User: Here are a target, small ribosomal subunit protein bS16 from Candidatus Andersenbacteria, and a nanobody designed against it.

Target: MLRIRLQRRGKRGYATYRVVVADGHAPIKGRFIEDIGSYNPHTSTFSVDTEAVKNWMSKGVQPSDTVYNLLITNKIITGEKKALFTPKPKQAEPAPAK

Starting nanobody: QVQLVESGGGSVQAGGSLRLSCAASGKLLDYIWTGWFRQAPGKEREGVAALNKIDGARYYADSVKGRFTVSLDNAKNTVYLQMNSLKPEDTALYYCAATEEEDIPPLSPSSYDYWGQGTQVTVSA

This is the structural model for those sequences.
Amino acid sequence: MLRIRLQRRGKRGYATYRVVVADGHAPIKGRFIEDIGSYNPHTSTFSVDTEAVKNWMSKGVQPSDTVYNLLITNKIITGEKKALFTPKPKQAEPAPAK
Amino acid sequence: QVQLVESGGGSVQAGGSLRLSCAASGKLLDYIWTGWFRQAPGKEREGVAALNKIDGARYYADSVKGRFTVSLDNAKNTVYLQMNSLKPEDTALYYCAATEEEDIPPLSPSSYDYWGQGTQVTVSA
């Protein structure tokens, strides 16, 4: 199954990433179908081919949660980020003794 | 290759707080996920909290949501677990872990490659 995900580049102590469309089980140095961008966590620089991202997503290719959140942060797509720290909703826990 | 060393464990009464620290020998930015895990006697190791350093995502086990907070101090190359409102069932050996893998179940121990030796947390009633 194809995914839009990060593949590691750079060296020890300075990891950088390419944004690729690849099989979800491909090795981190393995094959990819298309290289569509880059992410450098040291400079917080994220750059992707927006049209390519949207085209692949329209074909049902899903970004990893990490890439999905980066796409929202950089205003490439709209939506709610996944799994960010959020305040606990005010709901009672089903605790037997408390 | 990273070495992880936990500290900050100890004994505390129920309702108390502790802050665990995980010092790393290598840059934590080389590792996408950092997580906290725990193992009580006779139980399997379980995920407690995890932090994705790229997108800031944070995952928590249901049993600790609202009580525990994971955070990162890049300048000190240290991950923290702030534990508030502690309960006796939080008693366990707590481990820090890290991985370079991006697309993982964040609270699964099998997803993590590098582990510390653990620090004991004991909560009395």

How does the nanobody sit?

Reply: All structures and binding effects here are computed, not measured. Numbering runs sequentially along each chain, without an antibody scheme.

In CDR1, Asp30 forms a salt bridge with target Arg8 and hydrogen bonds to the backbone of the target's Gly13 to Ala15 stretch. In CDR2, Ile54 lies against target Tyr17, Tyr39, Thr66 and Leu70, while Arg58 pairs backbone to backbone with target Ala83. In CDR3, Glu100 and Asp103 pair with target Arg8 and Arg3, and Glu102 hydrogen bonds to target Ser64 and Thr66.

User: What does Asp30Asn do to the nanobody?

Reply: Predicted affinity decreases. The neutral amide cannot keep the salt bridge to target Arg8, and the hydrogen bonds to the loop backbone go too. The pose shifts, and binder Leu29 leaves target His42. The negative charge probably helps anchor CDR1.

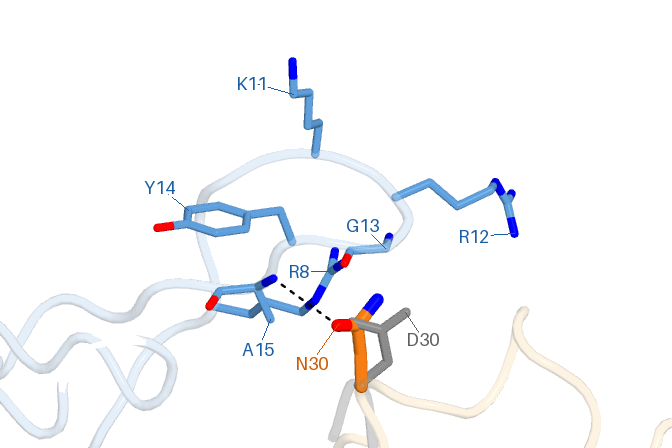
Asp30Asn near target Arg8 and Gly13, with the old side chain gray, the new one orange and target residues blue. Only one of the repeated predictions is pictured each time, with dashes for its possible hydrogen bonds; only those that persist from model to model count as bonds in the text.

User: What about Ile32Val/Glu102Gln?

Reply: This mutant is predicted to be very damaging. Ile32 rests on target Tyr17, and Glu102 touches target Leu6, Ser64 and Thr66. With one shortened and the other neutralized, no reliable binding arrangement emerges, and either change could be responsible.

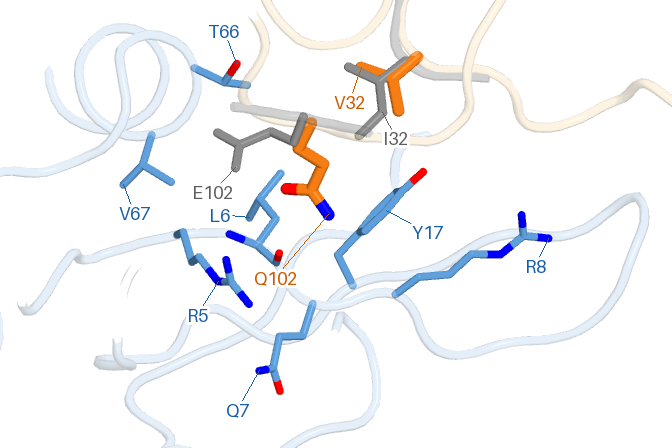
Ile32Val/Glu102Gln overlaid on the parent's pose, near target Leu6, Tyr17 and Thr66.

User: And Arg58Lys/Glu100Asp?

Reply: Predicted affinity goes down, although both charges are conserved. Lys58 loses the backbone bond to target Ala83 and only grazes Phe85. Asp100, a carbon shorter than glutamate, no longer bridges to target Arg8. Reach may matter there, but the two effects cannot be separated.

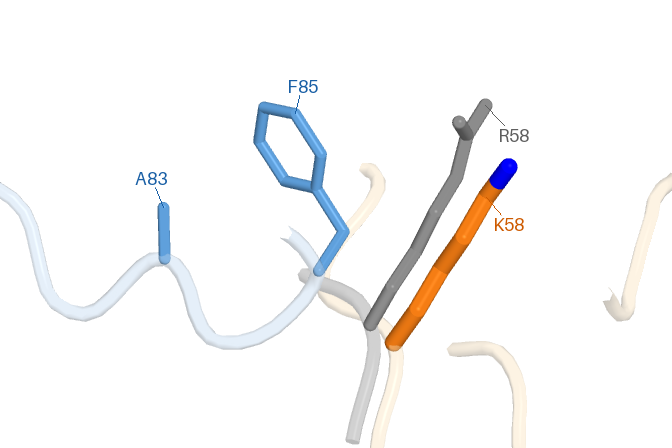
Arg58Lys beside target Ala83 and Phe85.

User: How does Tyr59Trp fare?

Reply: It is predicted to be tolerated, with no clear gain, so the parent sequence stays. Tryptophan keeps tyrosine's contact with target Ala83 but drops the hydrogen bond to Asp65, which suggests that bond is dispensable. Elsewhere, binder Asp30 gains packing against target Arg8, and binder Glu102 loses packing against target Thr66.

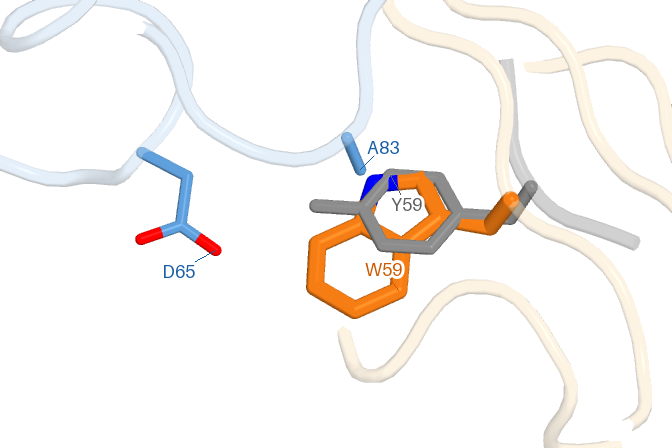
Tyr59Trp beside target Asp65 and Ala83.

User: What happens with Glu102His?

Reply: Predicted affinity increases, and this mutant becomes the parent sequence. Histidine keeps the contacts with target Leu6 and Thr66 and the hydrogen bond to Ser64. It gives up the hydrogen bond to Thr66, but gains one to the Leu6 backbone and leans against Arg5. A compact ring that can both pack and hydrogen bond seems to suit this spot between strand and helix.

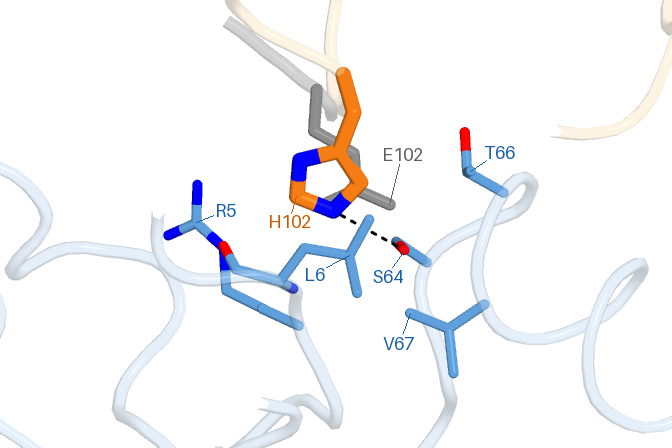
Glu102His among target Arg5, Leu6, Ser64 and Thr66.

User: What is the effect of Lys27Thr/Ile54Leu?

Reply: The pair is predicted to be advantageous, and both changes are carried forward. In CDR1, position 27 moves its contact from target Gly13 to Arg12, and losing a positive charge near that arginine may help. Leu54 stays against target Tyr17, Tyr39 and Thr66, and its different branching trades Leu70 for Pro41. Neither change can be credited alone.

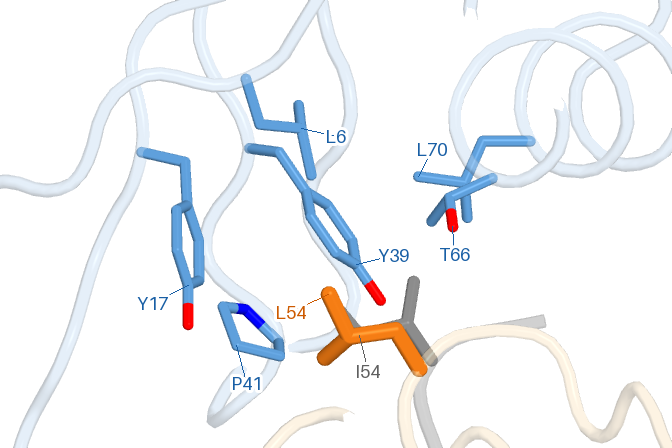
Ile54Leu among target Tyr17, Tyr39, Pro41, Thr66 and Leu70.

User: And Leu29Asn/Gly56Asp/Ser110Gly?

Reply: Predicted affinity rises, and all three changes enter the parent sequence. Leu29 has no consistent contact by this stage, whereas Asn29 hydrogen bonds to the backbone of target Gly13 and rests on His42. Binder Leu54 also gains a backbone hydrogen bond to target Tyr39. Position 56 only brushes target Ala83 and Leu84 either way, and 110 makes no lasting contact. That makes Asn29 the likeliest contributor, though it is not isolated.

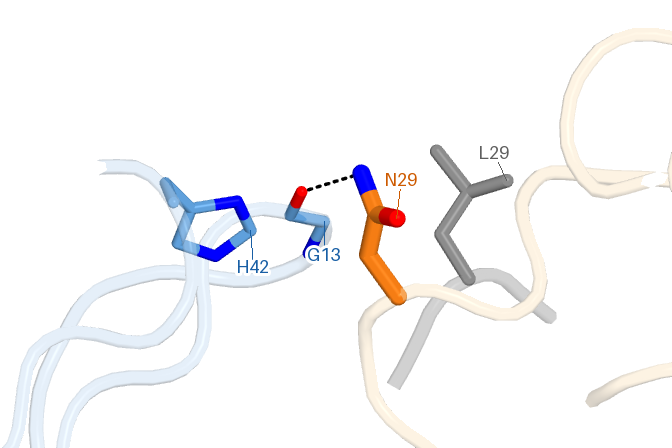
Leu29Asn beside target Gly13 and His42.

User: What does Asp55Ser/Asp103Ser do?

Reply: Predicted affinity decreases sharply. Asp55 sits on the target helix at Thr66 and hydrogen bonds to Asn69, while Asp103 bridges to target Arg3 and touches Ser64. Serine is shorter and uncharged, so both loops may lose a foothold, but the model finds no dependable pose to examine.

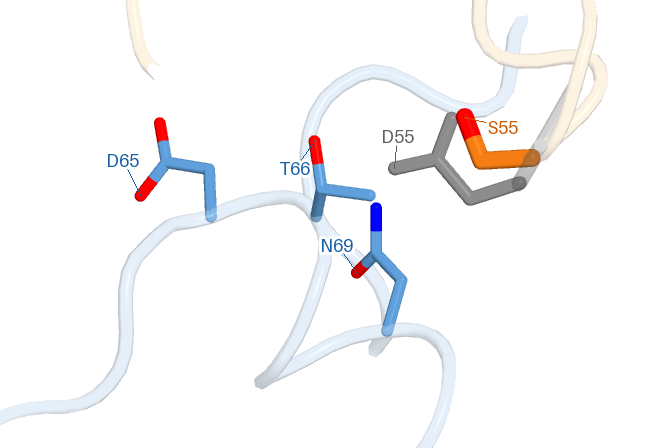
Asp55Ser overlaid on the parent's pose, near target Thr66 and Asn69.

User: How about Asn29His/Asp55Gln?

Reply: This is predicted to be highly damaging, and the nanobody's placement becomes uncertain. The changes replace Asn29, which bonds to target Gly13, and Asp55, which bonds to target Asn69. Both new side chains are larger and might not fit those hydrogen bonds.

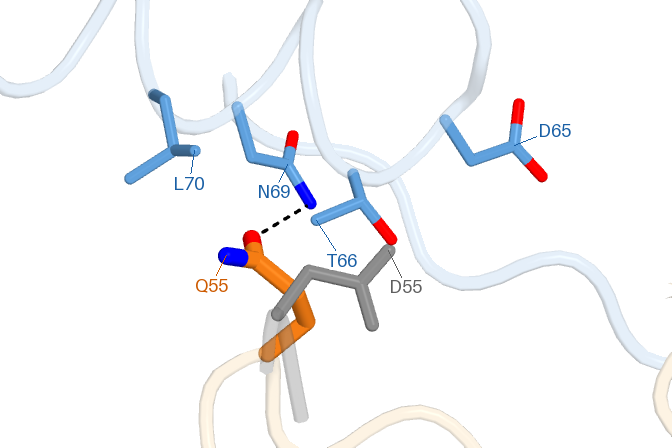
Asp55Gln near target Thr66 and Asn69.

User: What comes of His102Tyr?

Reply: There is a large decrease in predicted affinity. Tyrosine still bonds to the backbone of target Leu6 and lies against Leu6, Ser64 and Thr66. However, it loses the Arg5 contact and the hydrogen bond to Ser64, which both histidine and glutamate make. The site appears to need a well-placed polar group more than a bigger ring.

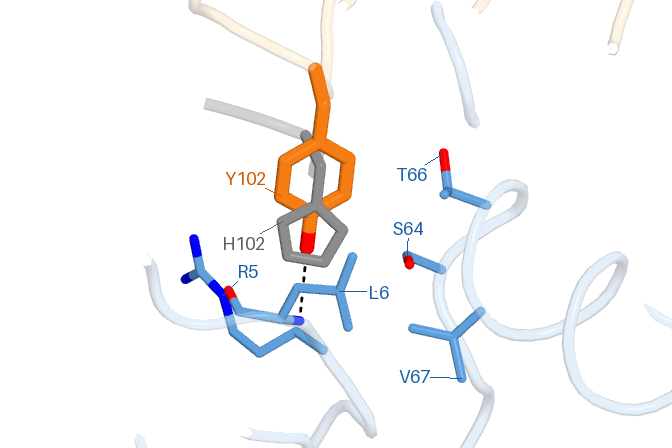
His102Tyr among target Arg5, Leu6, Ser64 and Thr66.

User: And Arg58Tyr/Asp103Pro?

Reply: The mutant is predicted to be severely damaging, with no trustworthy pose. Tyrosine puts a bulky ring where Arg58 meets target Ala83 and Phe85. Proline removes the charge that pairs with target Arg3 and may distort CDR3. The share of each is unknown.

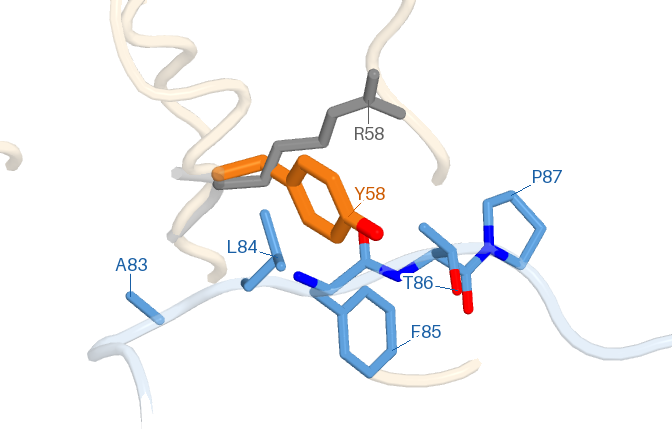
Arg58Tyr overlaid on the parent's pose, near target Ala83 and Phe85.

User: What about Ala57Gly/Tyr59Phe?

Reply: Predicted affinity falls steeply. Gly57 lacks the methyl group that rests on target Ala83 and now barely reaches it. Phe59 keeps its Ala83 contact but cannot hydrogen bond to target Asp65. Since Trp59 loses that bond at no clear cost, suspicion falls on glycine, which may also loosen CDR2.

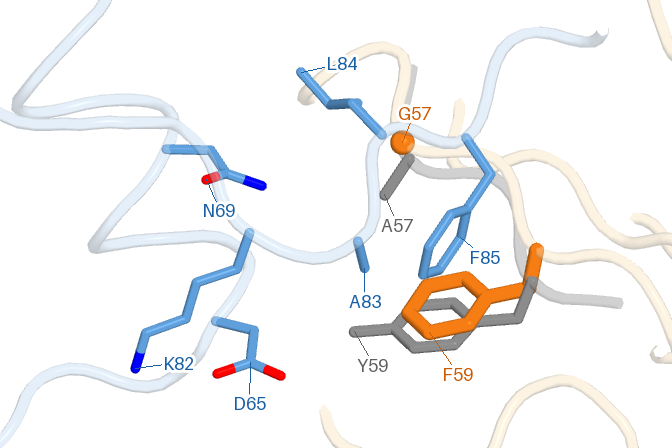
Ala57Gly/Tyr59Phe near target Asp65 and Ala83.

User: How does Arg58Leu compare?

Reply: Predicted affinity is essentially unchanged, and the parent sequence keeps arginine. Leucine preserves both the backbone bond to target Ala83 and the packing against Phe85. This position seems to work through its backbone and nonpolar carbons, with no need for a charge.

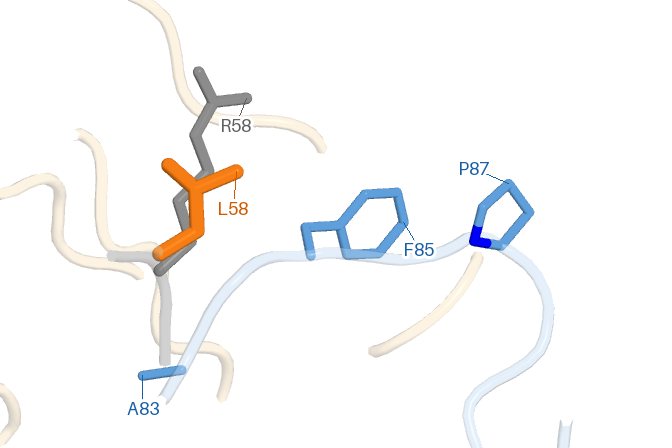
Arg58Leu beside target Ala83, Phe85 and Pro87.

User: What does Asp30Glu/His102Glu give?

Reply: It gives a much lower predicted affinity. Glu30 reproduces aspartate's contacts with target Arg8, Arg12 and Gly13. Glu102 bonds to target Ser64, Thr66 and the Leu6 backbone, but lacks histidine's packing against Arg5. Undoing the earlier gain at 102 probably contributes, though the contacts do not explain so large a drop.

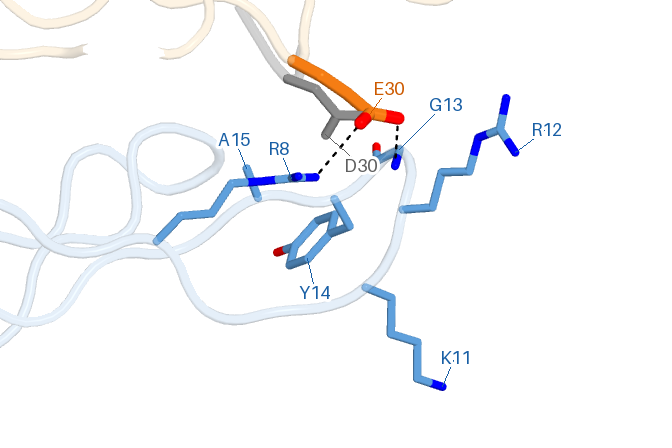
Asp30Glu near target Arg8, Arg12 and Gly13.

User: And Asn52Gln/Leu54Trp?

Reply: These changes are predicted to be strongly damaging, leaving no credible pose. Asn52 hydrogen bonds to target Thr66, and Leu54 nestles between that residue and Tyr17, Tyr39 and Pro41. Enlarging both plausibly overcrowds the patch, although either alone might do so.

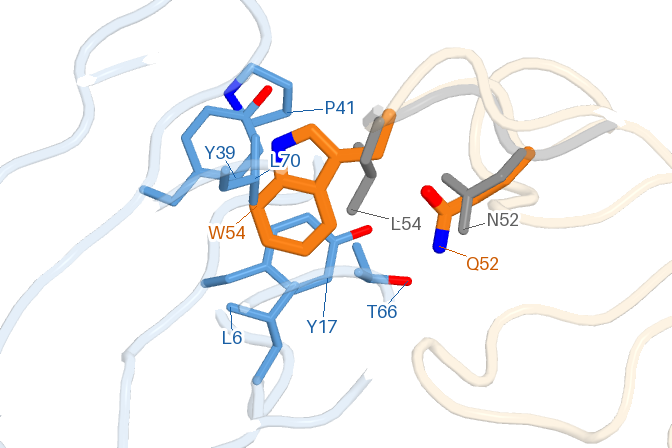
Asn52Gln/Leu54Trp overlaid on the parent's pose, near target Tyr17, Tyr39 and Thr66.

User: What happens with Leu54Ile/Ala57Gly/His102Glu?

Reply: Predicted affinity drops greatly. Ile54 reaches target Leu6 and Leu70 but loses Pro41 and the backbone bond to Tyr39. Gly57 again slips off target Ala83, and Glu102 again misses target Arg5. Each change sheds a contact, so the blame may be shared.

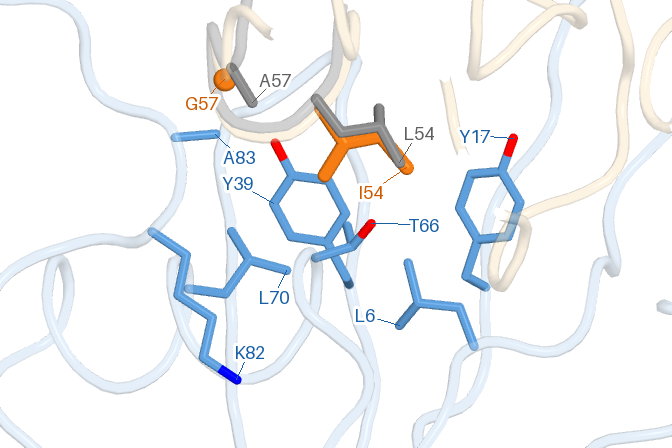
Leu54Ile and Ala57Gly near target Tyr17, Tyr39, Leu70 and Ala83.

User: How does Tyr59Arg do?

Reply: The change is predicted to be tolerated, and the parent sequence stands. Arginine turns the hydrogen bond with target Asp65 into a salt bridge and still rests on Ala83. The lack of a gain fits the tryptophan result: how this position engages Asp65 seems to matter little.

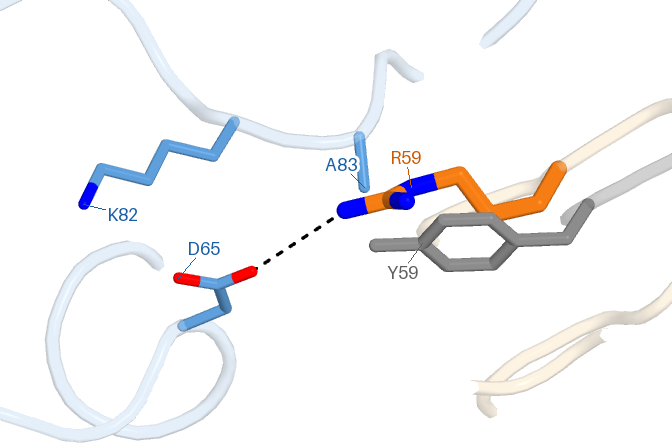
Tyr59Arg beside target Asp65, Lys82 and Ala83.

User: Which design comes out best overall?

Reply: It is the one carrying Lys27Thr/Leu29Asn/Ile54Leu/Gly56Asp/Glu102His/Ser110Gly. Its predicted affinity is far above that of the start, and its interface is modelled with confidence.

Final nanobody: QVQLVESGGGSVQAGGSLRLSCAASGTLNDYIWTGWFRQAPGKEREGVAALNKLDDARYYADSVKGRFTVSLDNAKNTVYLQMNSLKPEDTALYYCAATEEHDIPPLSPGSYDYWGQGTQVTVSA

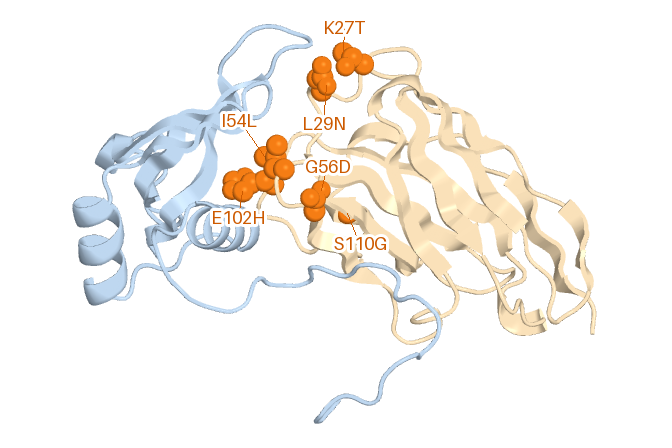
The whole final complex, with the target pale blue, the binder pale orange and side chains that differ from the start as orange spheres.

User: What does this target want from a binder?

Reply: The predictions favor acidic side chains facing its arginines: in the final design, Asp30 meets target Arg8, Glu101 meets Arg5 and Asp103 meets Arg3. At binder position 102 they favor histidine, which combines packing against target Arg5 with hydrogen bonds to Ser64 and the Leu6 backbone.

They also favor a medium-sized aliphatic residue such as Leu54 against target Tyr17 and Tyr39, and short polar residues, Asn29, Asn52 and Asp55, bonding to target Gly13, Thr66 and Asn69. Ala57 and the backbone of 58 hold target Ala83. These preferences are less certain, since they come mostly from combined changes. There is more freedom in the side chains at 58, which accepts leucine, and 59, which accepts tryptophan or arginine.

The clearest things to avoid are neutralizing Asp30 and putting tyrosine at 102. Mutants that include glycine at 57, extra bulk at 52 and 54, or replacement of Asp55 or Asp103 are also predicted to bind far more weakly.